# Fitting a Nanobody to a DUF1330 Domain

A patch of small side chains and exposed backbone gives a binder little to grip. This site, on a bacterial DUF1330 domain-containing protein, posed that problem. Its helical part offered Pro14, Leu17, Ala18, Gly21, Pro22, Ala25 and Ala26, and nearby strands added Met11, Tyr35 and Val54. Among these mostly nonpolar residues lay the charges of Asp13, Glu29 and Arg38, which needed either water or polar partners.

Target sequence: MAAYAIGRLQMRDPSWLAEYGPKTAALVEKHGGKYVVRGGAMERLEGEGDLPSVVVVLEFPSMEQAKAWYNDPEYEPMIKLRQGGSDLDLVLVEGL

Starting nanobody (VHH): QVQLQESGGGLVQAGGSLRLSCAASGNLSGIYGMGWYRQAPGKEREFVAGIFFGYYIGYADSVKGRFTISRDNAKNTVYLQMNSLKPEDTAVYYCAVEQNPRTSSSSLYTYWGQGTQVTVSS

This is the structural model for those sequences.
Amino acid sequence: MAAYAIGRLQMRDPSWLAEYGPKTAALVEKHGGKYVVRGGAMERLEGEGDLPSVVVVLEFPSMEQAKAWYNDPEYEPMIKLRQGGSDLDLVLVEGL
Amino acid sequence: QVQLQESGGGLVQAGGSLRLSCAASGNLSGIYGMGWYRQAPGKEREFVAGIFFGYYIGYADSVKGRFTISRDNAKNTVYLQMNSLKPEDTAVYYCAVEQNPRTSSSSLYTYWGQGTQVTVSS
């Protein structure tokens, strides 16, 4: 069953994106994943809360590969870099 | 395919200013980032300034407050205004576009311009 990592990110300082983007994309590919959404145009359909700055959706072949990606030691420096400039709400969800 | 045409480099005295331009053409859908990198002799290419997701502007710490990136959407052109230039800013400046692939790969693909020399004399 495919797994989806769904991120709602609030940007504080975008300067981390230059390093983070390429390195994180390589790690996602290493674990068999791909980006389905990466910062695409966003439209409110309903609700009144704050919209995120960026939405990211990753698809992995399994929950296990998604967790392997997140727990990869090479990702840890990128997590710290991202957290230095943004606030992320990230959930991992199993697909049908 | 994305094609990039840079201009505006040159020789300038310390404290001076230059404005770099980069005109982009081709398929510009799915852009992650667009901006500038630089490479000095004997050093690795480093990020200078970029516009991410069409809106969010980031700078390297070494240029904050001195350089300003901007974009003319009608011309698909990105500018780098470089003020208060220092000899340490001497480098070849490269325009770059990082694009989301339309294929199964998740890796960003980077298109590079040919580079323009900026030389700051003391």

All structures and binding effects here were predicted, not measured, and may be mistaken. Residues are numbered sequentially along each chain, without an antibody numbering scheme.

In the starting model, the binder's Tyr32 in CDR1, Phe52 and Phe53 in CDR2, and Leu108 in CDR3 covered the area around target Leu17, Gly21 and Arg38. CDR3 serines hydrogen-bonded to target Glu29, and framework Lys64 formed a salt bridge with target Asp13. A script chose the swaps, all in the binder, and each mutant was made from and compared with the current lead, initially this design.

## CDR2 and CDR3 around the target's helical face

The first mutant combined F53W and I57Y in CDR2 with S106T and L108W in CDR3, and it ranked far lower. Phe53 had touched target Leu17, Arg38, Gly39 and Val54; tryptophan left the first two and reached Met11. Trp108 likewise traded target Arg38 for Ala25 and Tyr35. Thr106 lost the serine's bond to target Arg38, and Tyr57 made no lasting contact. The unchanged Tyr32 also lost its hydrogen bonds to the target backbone, suggesting that the larger rings had unsettled their neighbors.

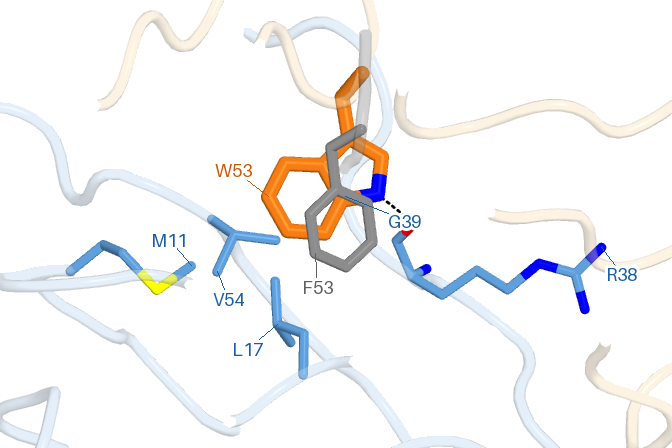
F53W near target Met11, Leu17, Arg38, Gly39 and Val54, with the old side chain gray, the new one orange and target residues blue. Only one of the repeated predictions is pictured each time, with dashes for its possible hydrogen bonds; some don't hold up in repeat predictions, and the text doesn't count them.

F52H with L108D was computed to be strongly unfavorable. Phe52 had rested against target Leu17 and Ala18, and Leu108 against Gly21, Pro22 and Arg38. The mutant could not be placed reliably, so its contacts were unknown. Aspartate might seem a partner for arginine, but burying a charge beside glycine and proline was probably costly, and histidine added polarity to another nonpolar contact.

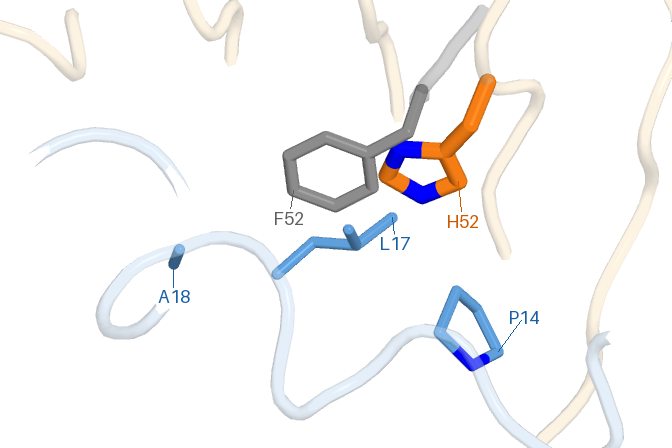
F52H beside target Pro14, Leu17 and Ala18.

Pairing F52L with G58E in CDR2 was predicted to diminish binding sharply. No trustworthy pose emerged. Leucine kept position 52 hydrophobic but lacked the flat ring that had covered target Leu17 and Ala18. Gly58 had grazed target Pro14 and Ser15, where a glutamate may have found too little room.

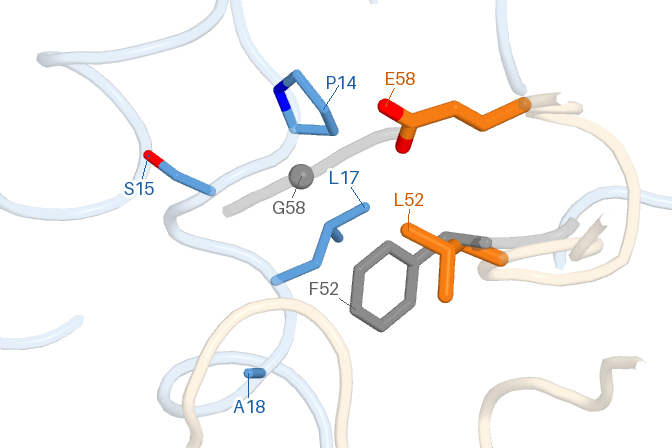
F52L and G58E with target Pro14, Ser15, Leu17 and Ala18.

## Along CDR3

Q99K and R102S, both in CDR3, were predicted to boost binding. Neither position held a persistent contact with the target before or after, so contacts did not explain the result. An effect on loop shape or charge distribution was possible. This mutant became the current lead.

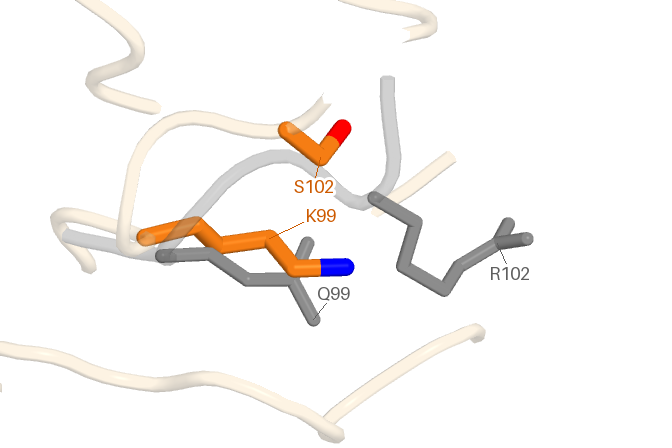
Q99K and R102S, with no target residue close enough to be drawn.

The next mutant added S107L and Y109K, and it ranked higher. Ser107 had hydrogen-bonded to target Glu29, whereas leucine lay against Ala26 and Glu29. Position 109 stayed clear of the target, and the binder's Tyr32 lost its contact with Arg38. Exposed hydrogen bonds compete with water, so covering a nonpolar patch may have been worth more, although the two swaps were never separated. Both were carried forward.

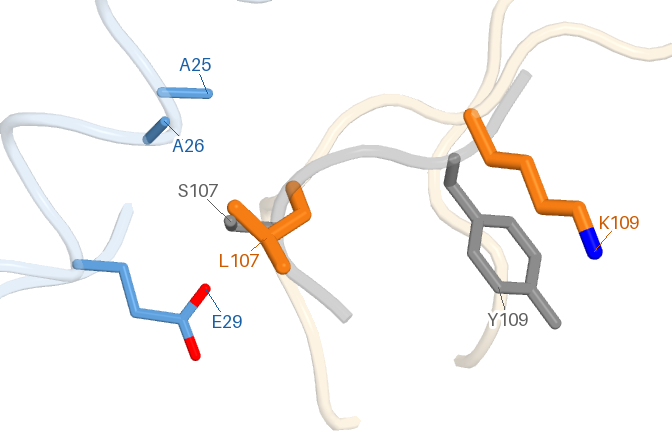
S107L and Y109K, shown with target Ala25, Ala26 and Glu29.

With Y59M in CDR2 and L108F in CDR3, the nanobody was predicted to bind far worse. Its placement became uncertain. Tyr59 had bonded to target Ser15 through its backbone, which methionine also has, so any harm there was probably indirect. Phenylalanine put a rigid ring where leucine had fitted against target Gly21, Pro22 and Arg38. Either swap could have been responsible.

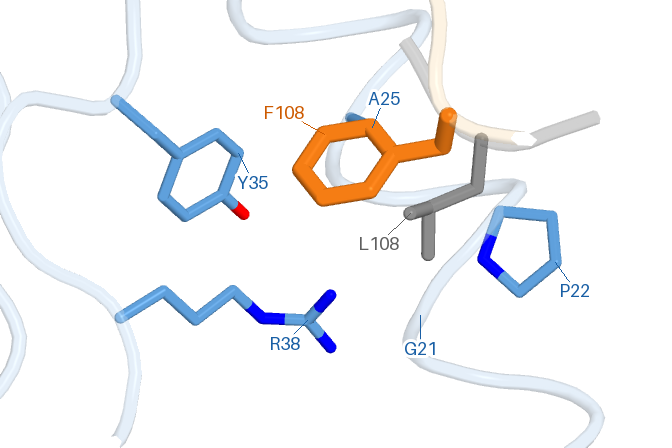
L108F among target Gly21, Pro22, Ala25, Tyr35 and Arg38.

## The aromatic residues around target Leu17

A mutant bearing F53Y, Y56L, I57V and L108K ranked much lower. It adopted a different pose. Tyr53 only brushed target Leu17 and Ala18, abandoning the phenylalanine's contacts with Arg38, Gly39 and Val54. Leu56 met target Met11, Leu17, Ser53 and Val54, and Val57 made a backbone hydrogen bond to Ser53, but Lys108 no longer engaged the target. A positive charge near target Arg38 was a plausible liability, as was the added hydroxyl at position 53.

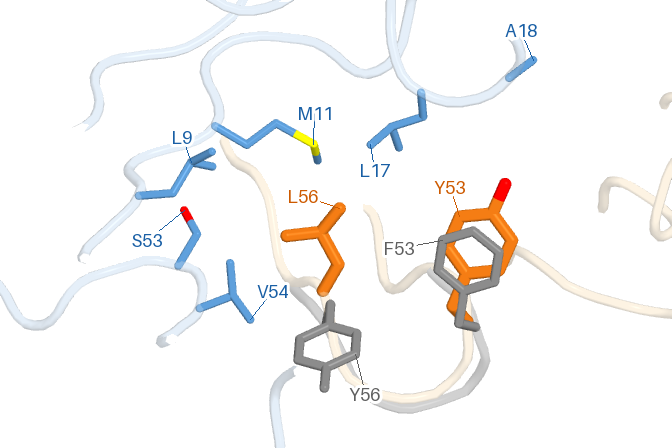
Y56L and F53Y near target Met11, Leu17, Ala18, Ser53 and Val54, with the old binder laid onto the new pose.

Y32L in CDR1, together with Y59M, was computed to be highly unfavorable. Tyr32 had lain against target Leu17 and Gly21 and hydrogen-bonded to their backbone. Leucine offered neither the broad ring nor the hydroxyl, and no dependable pose was found. However, Y59M had now appeared in two such mutants, so the loss could not be assigned to position 32.

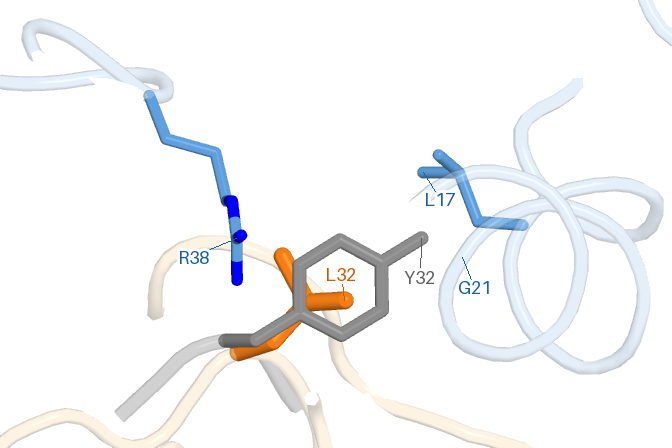
Y32L facing target Leu17, Gly21 and Arg38.

Y32R, F52W, Y56F and I57N together were predicted to diminish binding greatly. The model could not settle on an arrangement. Arg32 brought a charge to a largely nonpolar spot near target Arg38, and Trp52 added bulk where phenylalanine had met Leu17 and Ala18. Phe56 lacked the hydroxyl of a tyrosine that had bonded to the target's Ser53 backbone, while Asn57 replaced a marginal contact with Pro14.

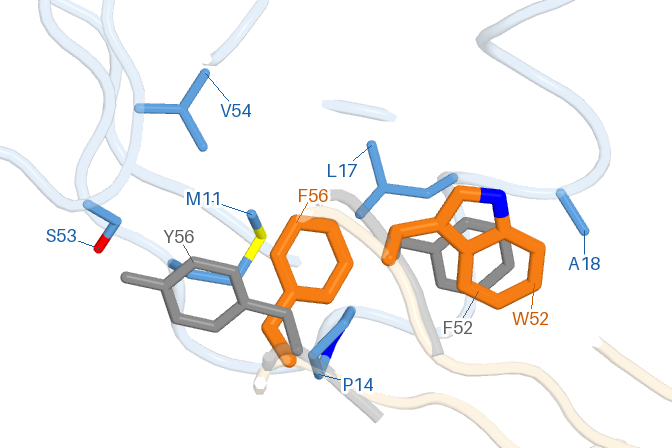
Y56F and F52W near target Met11, Pro14, Leu17, Ala18, Ser53 and Val54, with the mutant laid onto the earlier pose.

The pair F52W and L108M also ranked far below the current lead. Trp52 kept target Leu17 but exchanged Ala18 for Pro14 and Ser15. Met108 retained the leucine's partners and added target Ala25 and Tyr35. Meanwhile, the binder's Tyr32 gained target Arg38 but lost Leu17 and its hydrogen bonds to the backbone. As in the first mutant, the added contacts may have come at the expense of the central fit.

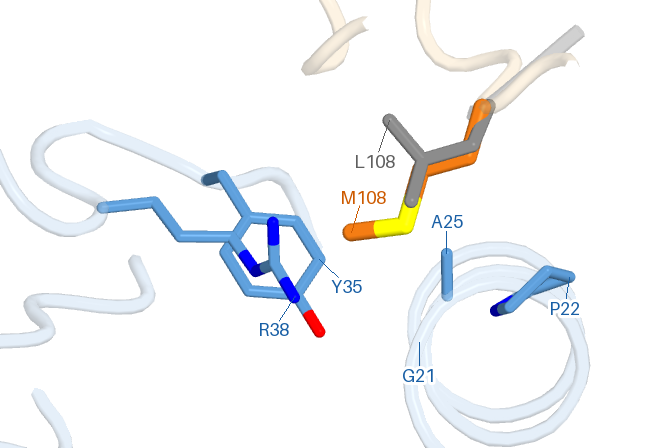
L108M with target Gly21, Pro22, Ala25, Tyr35 and Arg38.

## The CDR2 flank near target Pro14

For G58H with Y59G, the prediction was much worse binding. His58 pressed against target Pro14, which glycine had only skimmed, and Gly59 lost the backbone bond to Ser15. The binder's Tyr56 gave up target Pro14 and its bond to Ser53, and the salt bridge from Lys64 to target Asp13 disappeared. Added bulk beside a newly flexible residue may have displaced this whole flank.

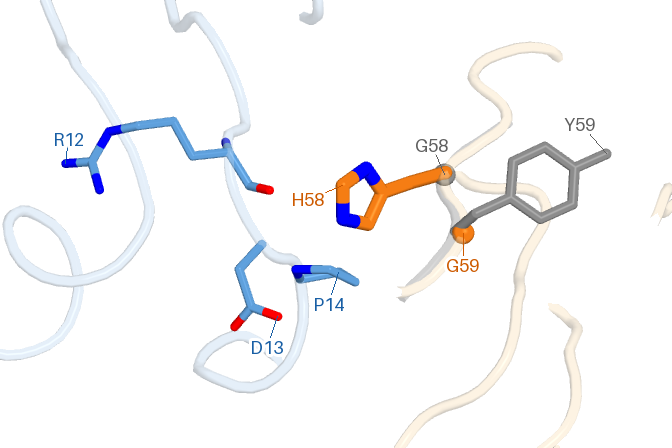
G58H and Y59G near target Arg12, Asp13 and Pro14, with the old binder laid onto the new pose.

Combining Y56Q and Y59N with L107N and L108V was computed to be very unfavorable. No reliable complex resulted. Polar amides replaced the side chains that had covered target Met11 and Pro14 from position 56, and Ala26 from position 107. The shorter Val108 may also have struggled to span target Gly21, Pro22 and Arg38.

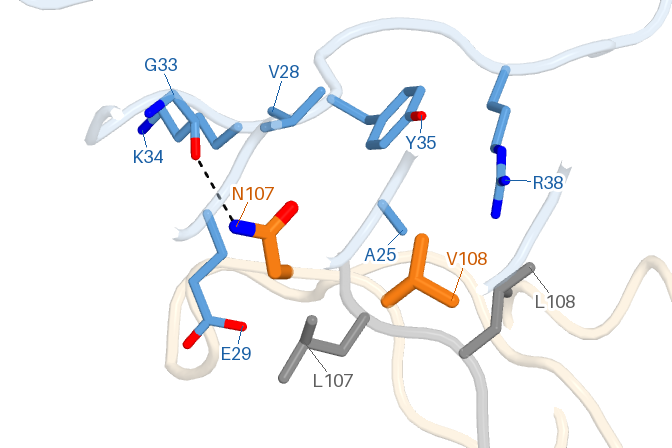
L108V and L107N near target Ala25, Val28, Glu29, Tyr35 and Arg38.

G30N and I31V in CDR1, Y56L in CDR2 and N100P in CDR3 gave a mutant predicted to bind better. Positions 30 and 31 stayed off the target, and Pro100, like the asparagine in the current lead, only grazed Arg38. Leu56 kept target Met11 and Pro14 but let go of Ser53, whose backbone now bonded to the binder's Tyr55. Binder Tyr32 regained target Arg38 and Phe47 reached Ser15, while Tyr59 lost its bond to Ser15.

Leucine suited the nonpolar patch, and proline may have stiffened CDR3, but no swap could be credited alone. Y56L had also appeared in the poorly ranked mutant that changed pose, so its companions or background evidently mattered. All four swaps entered the current lead.

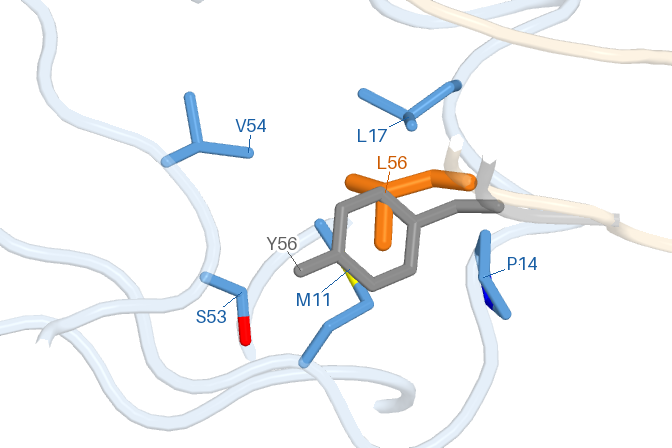
Y56L beside target Met11, Pro14, Leu17, Ser53 and Val54.

## The span from target Leu17 to Glu29

The mutant with F53V, Y59T, L107K and L108N ranked far lower. It had no credible pose. Lys107 could in principle have paired with target Glu29, but it replaced a leucine covering Ala26. Val53 and Asn108 removed hydrophobic surface from around target Arg38, and Thr59 replaced a tyrosine now only lightly touching Ser15.

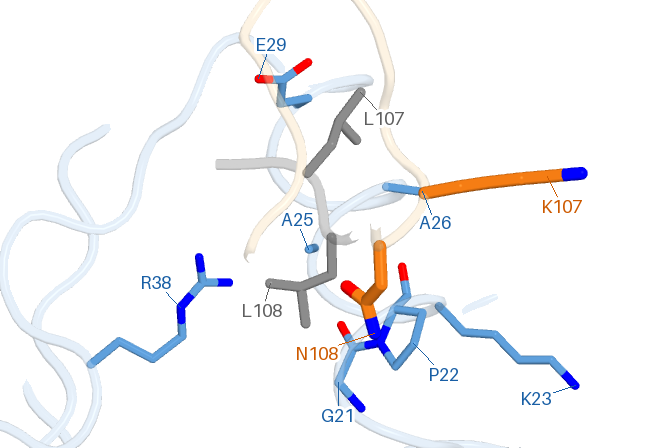
L108N and L107K near target Gly21, Pro22, Ala26, Glu29 and Arg38, with the mutant laid onto the earlier pose.

F52N with L107M was predicted to diminish binding severely. The pose was again unresolved. Methionine was a fairly conservative replacement beside target Ala26 and Glu29, which made the small, polar asparagine facing Leu17 and Ala18 the likelier cause.

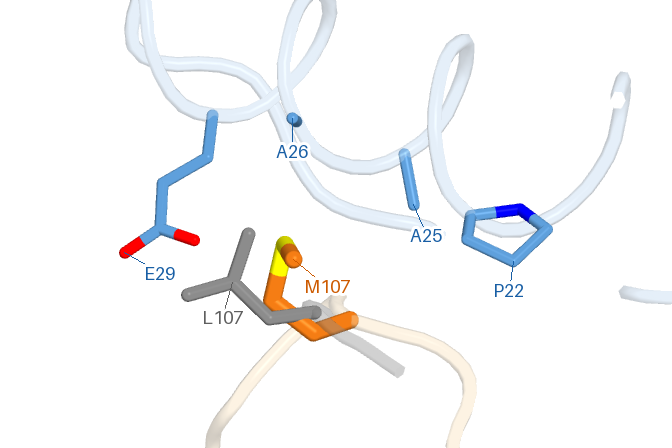
L107M near target Pro22, Ala25, Ala26 and Glu29.

S106T and L108F in CDR3 were computed to be unfavorable. Thr106 kept the backbone bond to target Arg38 and nestled among Ala25, Val28, Glu29 and Tyr35, but lost the hydrogen bond that serine by then made to the Tyr35 backbone. Phe108 met the same target residues as leucine, while binder Tyr32 lost Arg38, hinting at crowding. This loss was milder than with Y59M and L108F, casting further suspicion on Y59M, though the backgrounds differed.

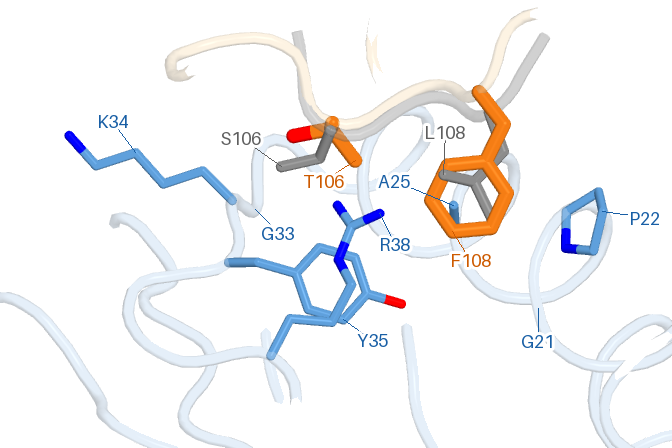
S106T and L108F with target Gly21, Pro22, Ala25, Tyr35 and Arg38.

Y32W with Y55F ranked about level with the current lead. Trp32 still covered target Leu17, Gly21 and Arg38, without the tyrosine's hydrogen bonds. Phe55, in CDR2, exchanged the bond to target Ser53 for contact with Val54. Aromatic coverage therefore seemed able to make up for those bonds, unless the swaps offset each other. Neither was kept.

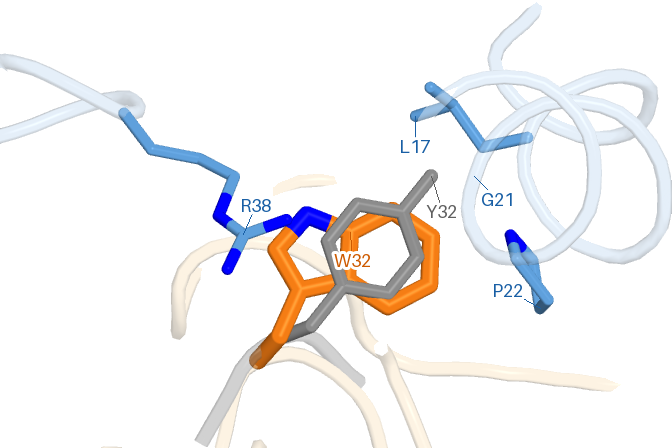
Y32W against target Leu17, Gly21, Pro22 and Arg38.

A mutant carrying F52I, F53N, G58L and L107Y was predicted to bind much worse. It could not be positioned with confidence. Both phenylalanine rings over target Leu17 were gone, and larger side chains had arrived at position 58, near target Pro14, and position 107, near Ala26.

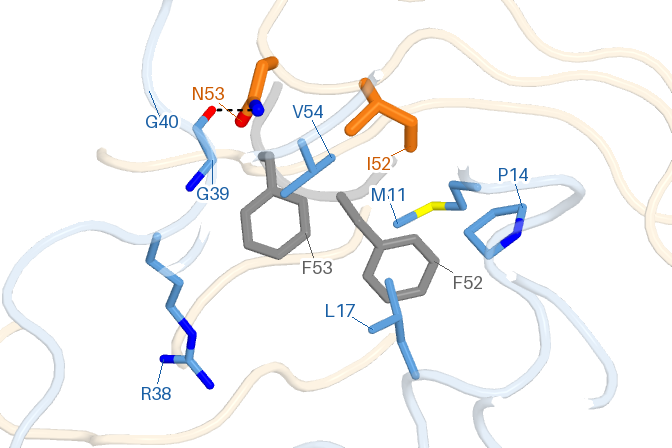
F53N and F52I near target Met11, Pro14, Leu17, Arg38, Gly39 and Val54.

F52I and G58L by themselves also ranked far lower. The pose remained uncertain even with Phe53 and Leu107 intact, so this pair was enough to cause a large loss. Branched isoleucine may have covered target Leu17 and Ala18 poorly, or leucine may have crowded Pro14 and Ser15.

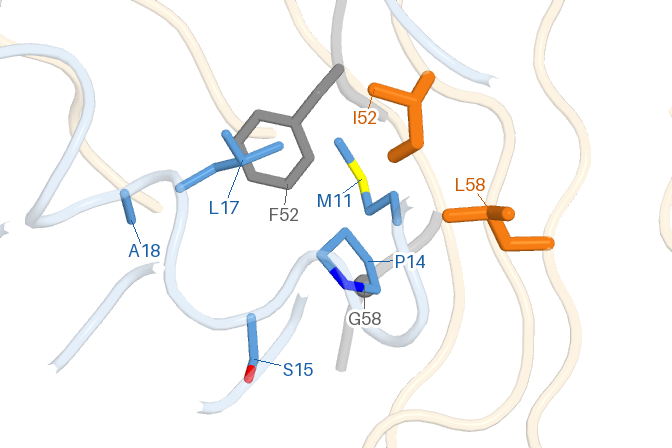
F52I and G58L with target Met11, Pro14, Ser15, Leu17 and Ala18.

## What the target wants from a binder

The best design overall carried G30N, I31V, Y56L, Q99K, N100P, R102S, S107L and Y109K. It ranked far higher than the start, and its interface was predicted with confidence.

Final nanobody: QVQLQESGGGLVQAGGSLRLSCAASGNLSNVYGMGWYRQAPGKEREFVAGIFFGYLIGYADSVKGRFTISRDNAKNTVYLQMNSLKPEDTAVYYCAVEKPPSTSSSLLKTYWGQGTQVTVSS

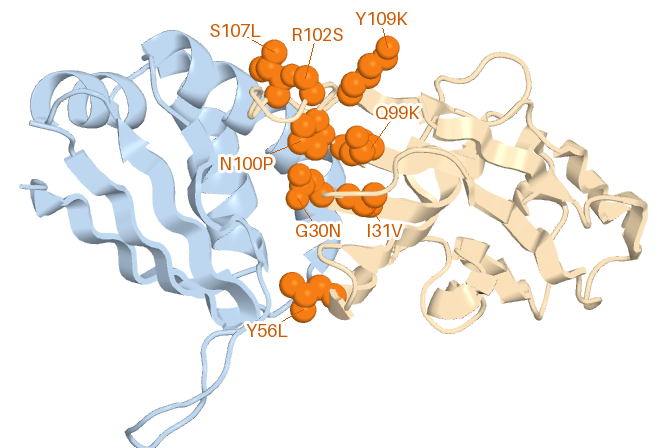
The final complex, with the target pale blue, the binder pale orange and side chains that differ from the start as orange spheres.

The predictions favored a close-fitting hydrophobic center: binder Phe52 over target Leu17 and Ala18, Phe53 reaching from Leu17 to Val54, and Leu108 against Gly21, Pro22 and Arg38. Every mutant that altered one of these ranked lower, though each carried other swaps too. Binder position 32 appeared to need a large aromatic, either tyrosine or tryptophan.

At the edges, the favored design had Leu56 over target Met11 and Pro14, Leu107 over Ala26 and Glu29, a small Ser106 bonding to Tyr35 and Arg38, and Lys64 paired with Asp13. Binder Gly58 and Tyr59 seemed best left alone. The predictions argued against charged or polar replacements in the center, extra bulk at binder positions 52, 53, 58 and 108, and new contacts won by disturbing the existing fit.